# A minibinder against a GNAT family N-acetyltransferase

The binder covers a surface formed mostly by loops of a GNAT family N-acetyltransferase from Actinomycetes. The patch is rich in aspartates, with glycine, proline and a few aromatic residues among them. The 67-residue minibinder faces it with its second and third helices and the loop that joins them.

Target sequence: MPATAAWTIEARAWDDPEGAALRAGQRAELDERYGCDDHEPGPLPSAEDVAVFLMAFGPDGKAVGCGALRALDAVSAEVKRMYVVPGSRGSGVAAALLAALEDAARDRGWTTVKLETGDAQPDAIRFYEREGYHRIPRFGHYVDWDISVCYEKSLA

Starting binder sequence: GLRRFASLEEAAAFFRAGGIEAIQAYLRQVRDYYRAMYAANPNYRLSEDVKEFRKLARERLREALAQ

Predicted complex (target, then binder):
């Protein structure tokens, strides 16, 4: 087998310890970026409302990224907790995680994926626009949060 | 409850006097208040003055952390 730096993507339980550590790393990074832990106004994702939690693993078996999908309504789902560790950024793993979440959304009959990121996250903004997402008005609990930037993509 | 101010000037004075900790506490209070109200009513909207106070708090936090 050729030795590749390829990562693998697997569905994992929300309470997977490496998954929890990735989500904690994301929260810490965002809290530092915004200076406060007030940047997420609505209900936090939980094992009960997350339909899919995906993790990416490097060739050494360590988790390097994650992403989650939860229902918004009958036709749309929200991506939450998209995160890649700093050392694996720029490798394509974020795009692969997002594509896998989009496939999972299609499999569940959702035709639209929505997401929120922040005005102080220009790398995330560029990434989602590159991946075919377009800016939409803030939705749901983000409406009153002026730092939120919202996006959607049709999965047609 | 949620702390209210009579004006942006009052809010600014409060944030200046209390520094980073007071600003952070206010931002968390607005988040927690919104979460509780939204859980009870998903059509709940923050009042315009609270949105303005939160925007000011965010602005002052960025300024304070840059120093």
């Amino acid at each position: 087998m050729p030795a590749t730096a390829a990562w693998t993507i697997e569905a994992r339980a929300w309470d997977d310890p490496e998954g929890a550590a990735l989500r904690a790393g994301q929260r810490a990074e965002l809290d530092e970026r915004y200076g406060c832990d007030d940047h997420e106004p609505g209900p936090l994702p939980s094992a009960e409302d997350v339909a899919v939690f995906l993790m990416a693993f490097g060739p050494d078996g360590k988790a390097v990224g994650c992403g989650a999908l939860r229902a918004l309504d009958a036709v749309s789902a929200e991506v939450k907790r998209m995160y890649v560790v700093p050392g694996s950024r720029g490798s394509g793993v974020a795009a692969a995680l997002l594509a896998a979440l989009e496939d999972a959304a299609r499999d569940r009959g959702w035709t639209t994926v929505k997401l929120e990121t922040g005005d102080a996250q220009p790398d995330a903004i560029r990434f989602y626009e590159r991946e075919g997402y377009h800016r939409i008005p803030r939705f749901g609990h983000y409406v009153d949060w002026d730092i939120s930037v919202c996006y959607e993509k049709s999965l047609a | 409850g949620l702390r209210r101010f009579a004006s942006l000037e009052e809010a600014a004075a409060f944030f200046r006097a209390g520094g980073i900790e007071a600003i952070q506490a206010y931002l968390r209070q607005v988040r927690d208040y919104y979460r509780a109200m939204y859980a009870a009513n998903p059509n709940y909207r923050l009042s315009e003055d609270v949105k303005e106070f939160r925007k000011l708090a965010r602005e002052r936090l960025r300024e304070a952390l840059a120093q």

All structures and changes in binding described here are computational predictions rather than experimental observations. Each mutant is made from the running best and compared with it, and its mutations are carried forward only where stated.

## Helix 2 and the connecting loop

The first mutant is Q24K/A64M. Binder Gln24, in helix 2, hydrogen-bonds to the backbone of target Gly35 and rests against Cys36, while Ala64 in helix 3 has no lasting contact with the target. The pair gives a predicted gain and becomes the running best. Lys24 keeps the Cys36 contact without the hydrogen bond, Met64 stays clear of the target, and binder Tyr38 gains contacts with target Gly140 and His141. Added positive charge may suit this acidic surface, but neither mutation can be credited alone.

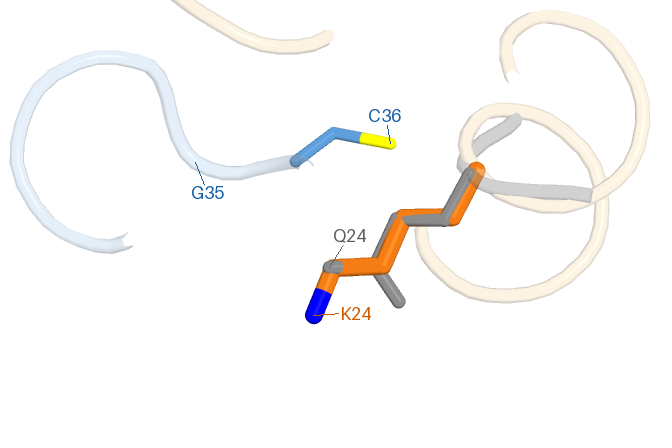
Q24K beside target Gly35 and Cys36, with the old side chain in gray, the new one in orange and target residues in blue. Each close-up shows one of several predicted models, with close polar atoms joined by dashes; only those that persist from model to model count as bonds in the text.

K24R replaces the lysine that now lies against target Cys36. The ranking is essentially unchanged, and Lys24 stays. Arginine restores the hydrogen bond to the target's Gly35 backbone, which suggests that this bond adds little.

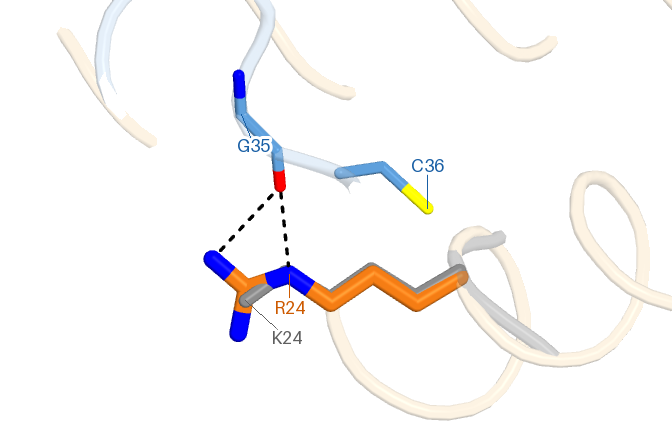
K24R with target Gly35 and Cys36.

Y44F removes the hydroxyl from a binder loop tyrosine that has no consistent target contact. The mutant is inferior by the score. Phe44 only grazes target Asp144, and binder Arg35 no longer leans on target Pro41. These small shifts do not clearly explain the result.

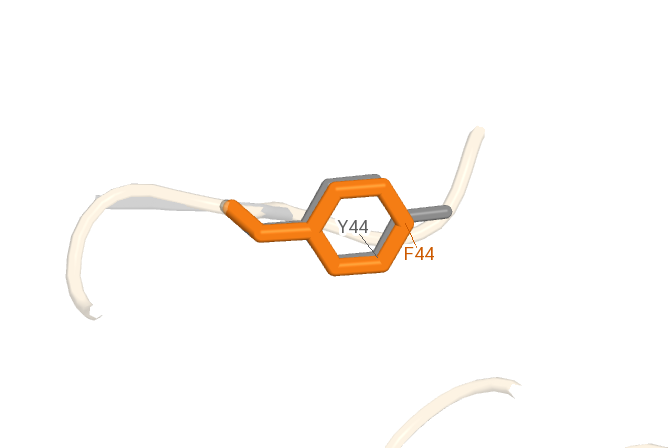
Y44F, with no target residue near enough to be drawn.

Y38A truncates a helix 2 tyrosine that lies against target Gly140 and His141 and hydrogen-bonds to the His141 backbone. It ranks better and is carried forward. Ala38 hardly reaches His141, while binder Tyr34 moves its hydrogen bond from that histidine's backbone to its side chain. Removing the bulky ring may let the neighboring tyrosine settle more favorably.

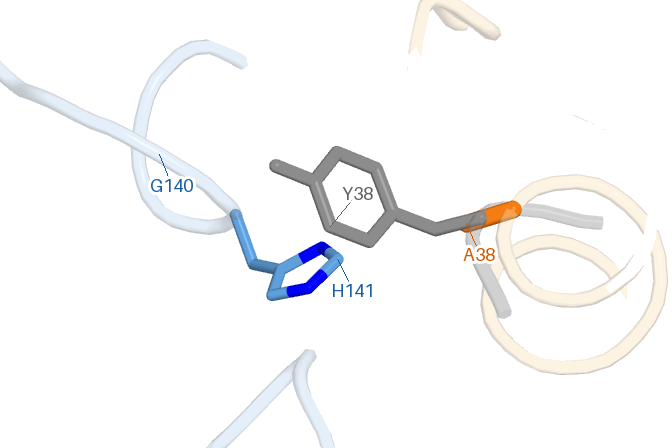
Y38A with target Gly140 and His141.

A38R puts a long, charged side chain in place of the alanine at the edge of target His141. This is predicted to be harmful. Arg38 contacts His141 and bonds to the backbone of target Gly140, but binder Tyr34 reverts to its earlier backbone bond, and binder Leu46 loses touch with target Trp145. A large residue here seems to make its own contacts at its neighbors' expense.

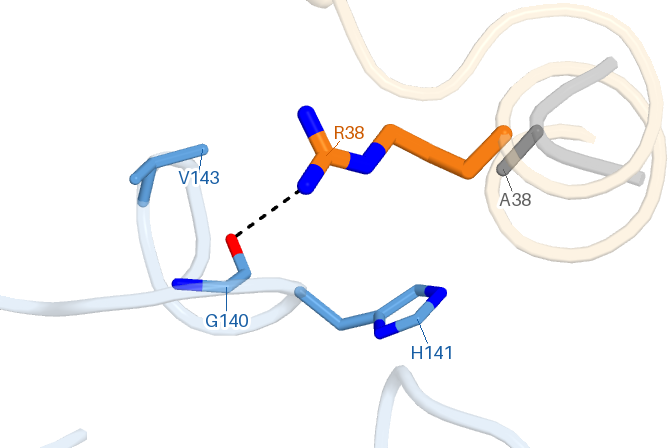
A38R with target Gly140, His141 and Val143.

R35D reverses the charge of a helix 2 arginine that hydrogen-bonds to the target backbone at Glu40, Pro41 and Gly42. The mutation is predicted to be harmless, though with no advantage it is not kept. Asp35 retains only the bond to Gly42. Elsewhere, some salt bridges disappear while binder Arg28, Arg31 and Arg54 find other contacts, so the changes may offset each other.

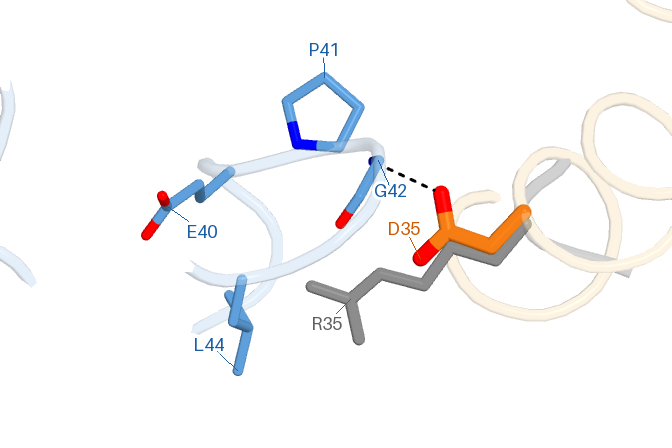
R35D with target Glu40, Pro41, Gly42 and Leu44.

## The surface around target Cys36 and Asp38

R58W changes a helix 3 arginine that forms a salt bridge with target Asp38, hydrogen-bonds to the backbone of target Tyr34 and lies along Ile147. The result is a large predicted loss. Tryptophan touches all of these residues as well as Cys36, and even hydrogen-bonds to Asp38. Broad contact from a neutral ring apparently cannot replace the charge pairing.

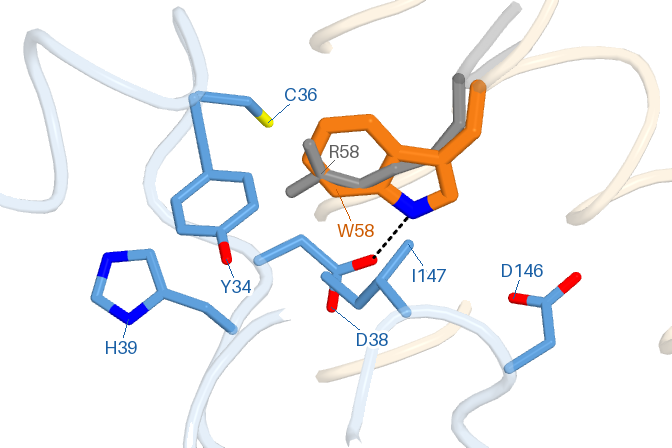
R58W among target Tyr34, Cys36, Asp38 and Ile147.

L27G/L65E replaces two binder leucines: Leu27 sits against target Cys36 and Asp38, and Leu65 against target Gly35. The mutant ranks far worse. It cannot be placed reliably on the target, so its contacts are unknown. Lost nonpolar contact, a helix loosened by glycine and added negative charge could each contribute.

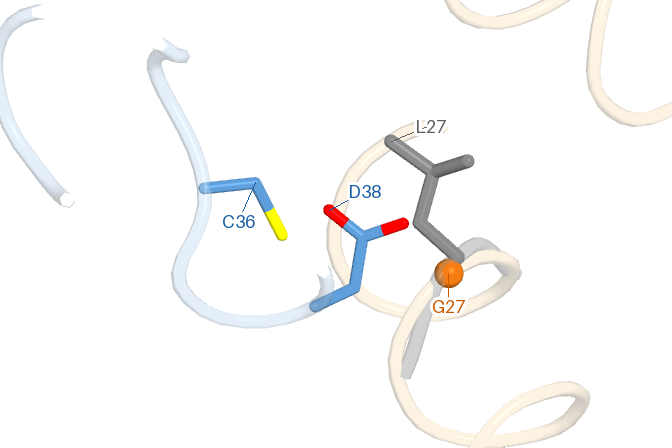
L27G near target Cys36 and Asp38, with the mutant superimposed on the earlier design's pose.

R58A cuts back the arginine that links target Tyr34, Asp38 and Ile147 to a methyl group. This is expected to reduce affinity sharply. Ala58 makes no persistent contact with the target. Since alanine is too small to crowd the site, the likely cause is the loss of arginine's own interactions.

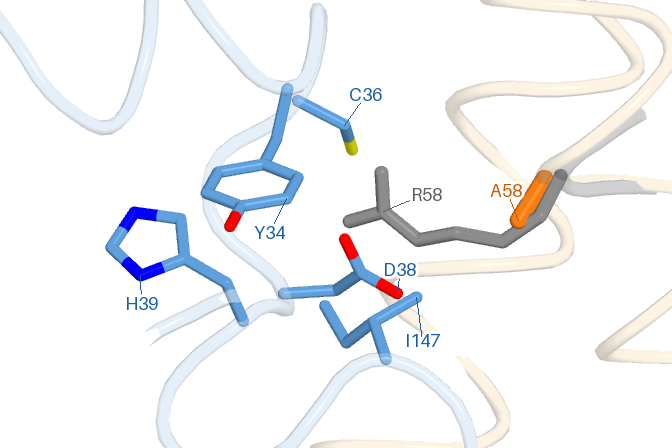
R58A with target Tyr34, Asp38 and Ile147.

R58Y exchanges the same arginine, the partner of target Asp38, for a ring bearing a hydroxyl. It is far inferior by the score. Tyr58 hydrogen-bonds to Asp38 and meets target Cys36 and Ile147, but the salt bridge and the bond to the target's Tyr34 backbone are gone. Again, a neutral donor appears to be a poor substitute for a cation.

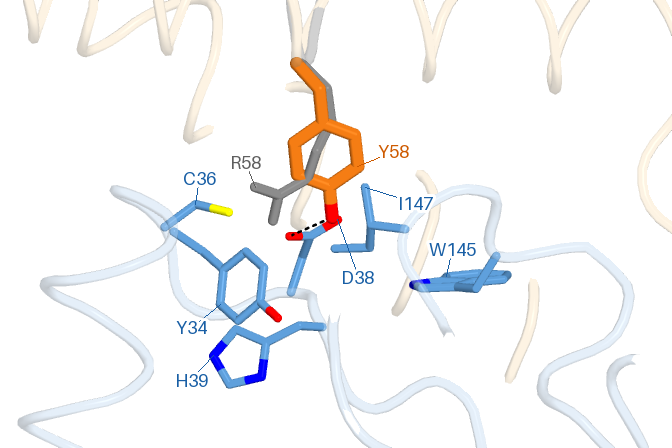
R58Y with target Tyr34, Cys36, Asp38 and Ile147.

## Along the target loop from His141 to Asp146

A38G removes the binder methyl group that just brushes target His141. The mutant ranks worse. Gly38 has no regular target contact, but there was little to lose, so glycine's weak tendency to form helices is a likelier cause. Together with the tyrosine and arginine results, this points to a small, helix-supporting residue at this position.

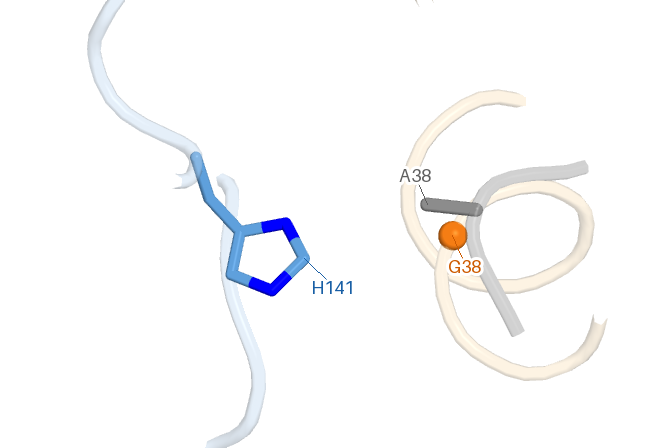
A38G beside target His141.

K55R alters a helix 3 lysine that makes only marginal contact with target Asp146. The score stays about level, and Lys55 is retained. Arg55 does form a salt bridge with Asp146, but the cost of shedding water and ordering a flexible side chain may cancel the benefit.

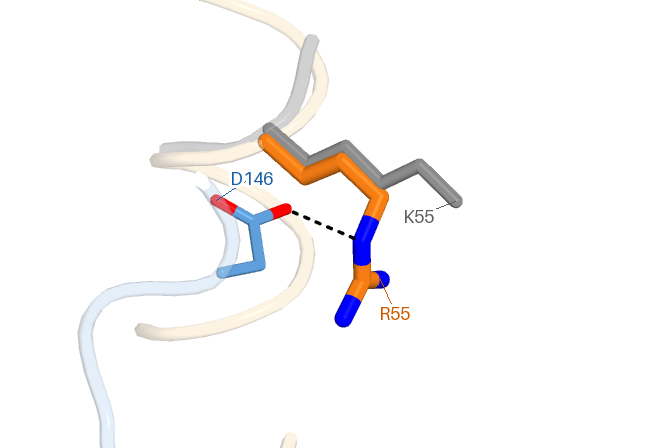
K55R beside target Asp146.

R35Y/R45Y replaces binder Arg35, which bonds to the target backbone from Glu40 to Gly42, and binder Arg45, which rests on target Val143 and Asp144. The pair is predicted to be very harmful, and no dependable binding arrangement emerges. The tolerance of aspartate at position 35 might cast suspicion on R45Y, but a bulky tyrosine could behave quite differently from aspartate, so the cause remains open.

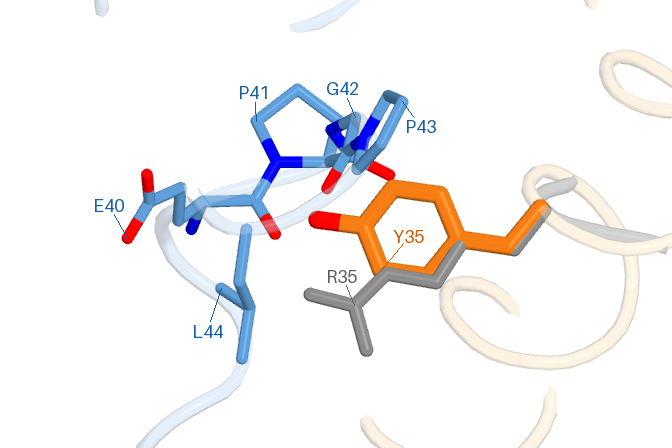
R35Y near target Glu40 through Leu44, with the mutant overlaid on the earlier design's pose.

Y34L/R54L changes two binder residues that touch target Trp145. Binder Tyr34 also contacts target Pro41 and hydrogen-bonds to His141, while Arg54 forms salt bridges with target Asp38 and Asp146. A large predicted loss follows, and the binder's placement becomes uncertain. Leucine can supply neither the hydrogen bond nor the charge, which plausibly matters, although the two effects cannot be separated here.

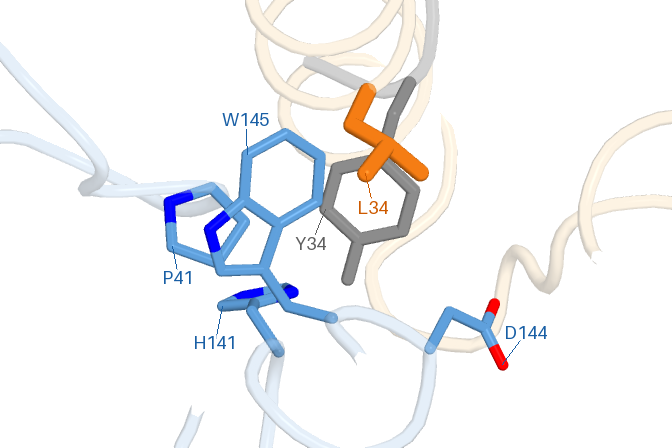
Y34L with target Pro41, His141, Asp144 and Trp145.

R54Y mutates only the arginine that spans target Asp38 and Asp146 beside Trp145. It ranks far below the running best. Tyr54 keeps the contact with Trp145 but pairs with neither aspartate, and binder Leu27 and Arg31 lose interactions with target Asp38 and Asp37, respectively. A positive charge between the two acidic loops is probably the main contribution of this position.

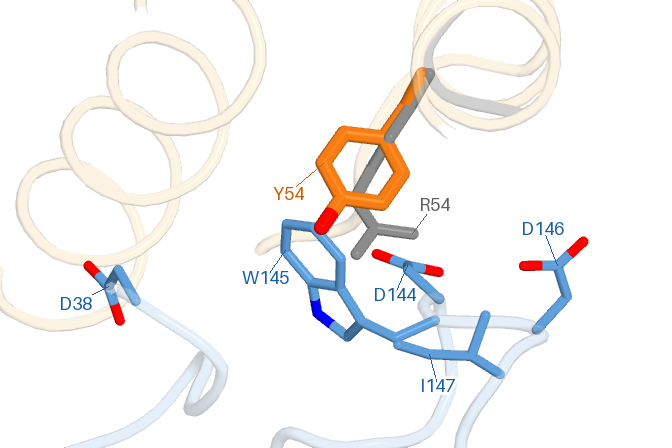
R54Y with target Asp38, Trp145 and Asp146.

## The sites at target Asp38 and Asp144

L27N/R58K changes two binder neighbors of target Asp38: Leu27, which also touches Cys36, and Arg58, which also reaches target Tyr34 and Ile147. The mutant is expected to reduce affinity greatly. Lys58 preserves the salt bridge and the Ile147 contact but lacks the backbone hydrogen bond to Tyr34, and Asn27 loses Cys36. Keeping the charge is not enough in this pair, though either mutation could be responsible.

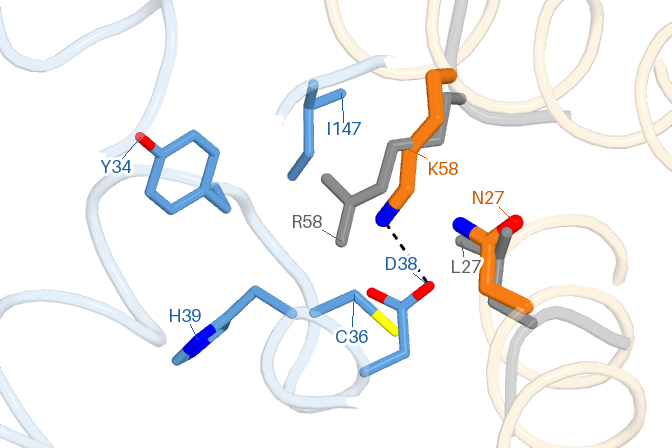
L27N/R58K with target Tyr34, Cys36, Asp38 and Ile147.

K51R swaps one cation for another where helix 3 lies against target Asp144. The predicted effect is neutral, so the running best stands. Arg51 makes the same contact and finds no new partner, which probably explains the tie.

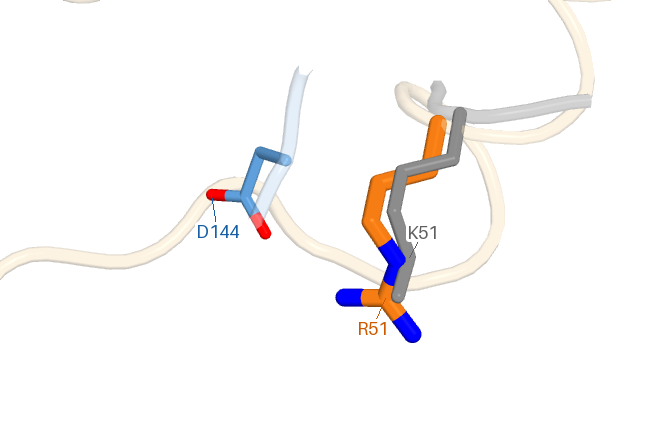
K51R beside target Asp144.

R58M substitutes a flexible, uncharged chain for the arginine that engages target Tyr34, Asp38 and Ile147. It brings a predicted loss, though a milder one than the other replacements here. Met58 keeps only the Ile147 contact. Methionine may mimic the nonpolar stem of arginine better than alanine or a rigid ring does, while still lacking its charged tip.

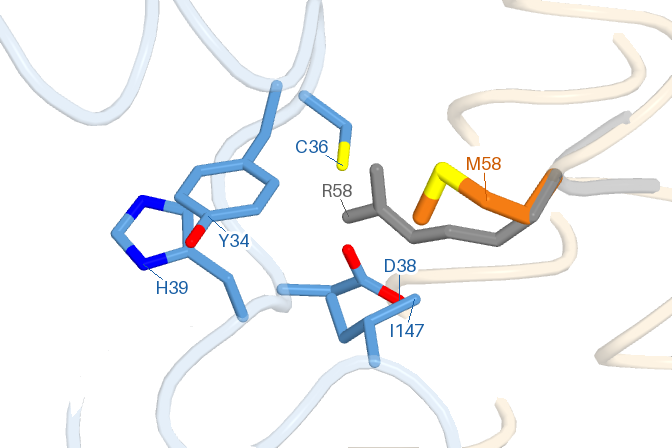
R58M with target Tyr34, Asp38 and Ile147.

K51Y puts an aromatic ring in place of the lysine resting on target Asp144. The mutant is superior by the score and becomes the running best. Tyr51 lies against both Asp144 and Asp146 and hydrogen-bonds to target Arg138, while binder Lys55 makes firmer contact with Asp146. A neutral ring with a hydroxyl may suit this spot because a target cation sits among the acids, making it less welcoming to lysine or arginine.

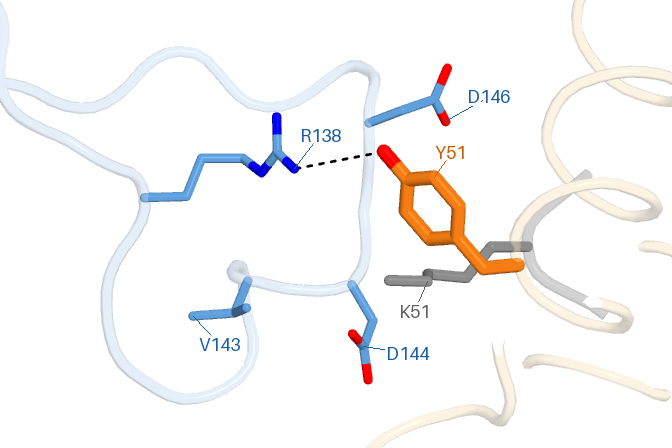
K51Y with target Arg138, Val143, Asp144 and Asp146.

## The interface as a whole

The best design overall carries Q24K/Y38A/K51Y/A64M. It ranks far better than the starting binder, and its interface is predicted with confidence.

Final binder sequence: GLRRFASLEEAAAFFRAGGIEAIKAYLRQVRDYYRAMAAANPNYRLSEDVYEFRKLARERLREMLAQ

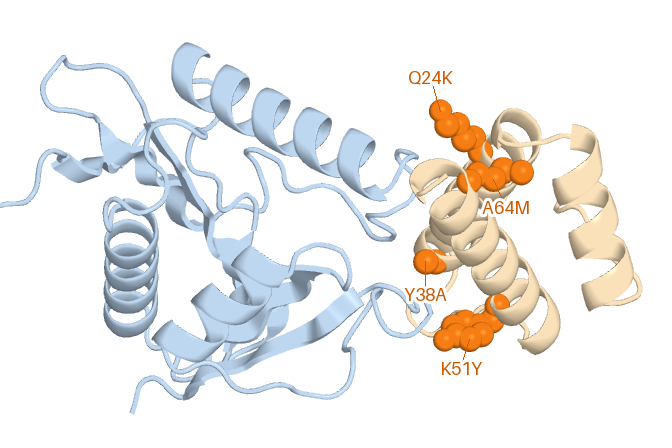
The final complex, with the target in pale blue, the binder in pale orange and the side chains that differ from the start as orange spheres.

The predictions favor a binder that places arginines precisely around target Asp38. The clearest cases are binder Arg54, which bridges Asp38 and Asp146 while touching Trp145, and binder Arg58, which combines the Asp38 salt bridge with a bond to the target's Tyr34 backbone and contact with Ile147. Every neutral replacement tried at these positions ranks worse, even those that make new contacts. Binder Arg28 and Arg31 also pair with target Asp37, and binder Arg62 with target Asp119, although none of them is tested by mutation.

Around these charges, the predictions favor a tyrosine at binder position 51 that reaches target Arg138, and alanine at position 38 rather than a bulky residue or glycine. Binder Leu27, Tyr34, Arg45 and Leu65 are prudent to keep, and Lys24 with Met64 is predicted to be helpful, but this evidence comes from paired mutations. The binder's Tyr44 is preferred to phenylalanine despite having no stable target contact.

More arginine is not a general route to a better prediction: it makes little difference at binder positions 24, 51 and 55 and ranks worse at 38, while position 35 tolerates aspartate. Above all, the predictions favor keeping Arg54 and Arg58 and avoiding any trade of their charged contacts for a larger aromatic surface.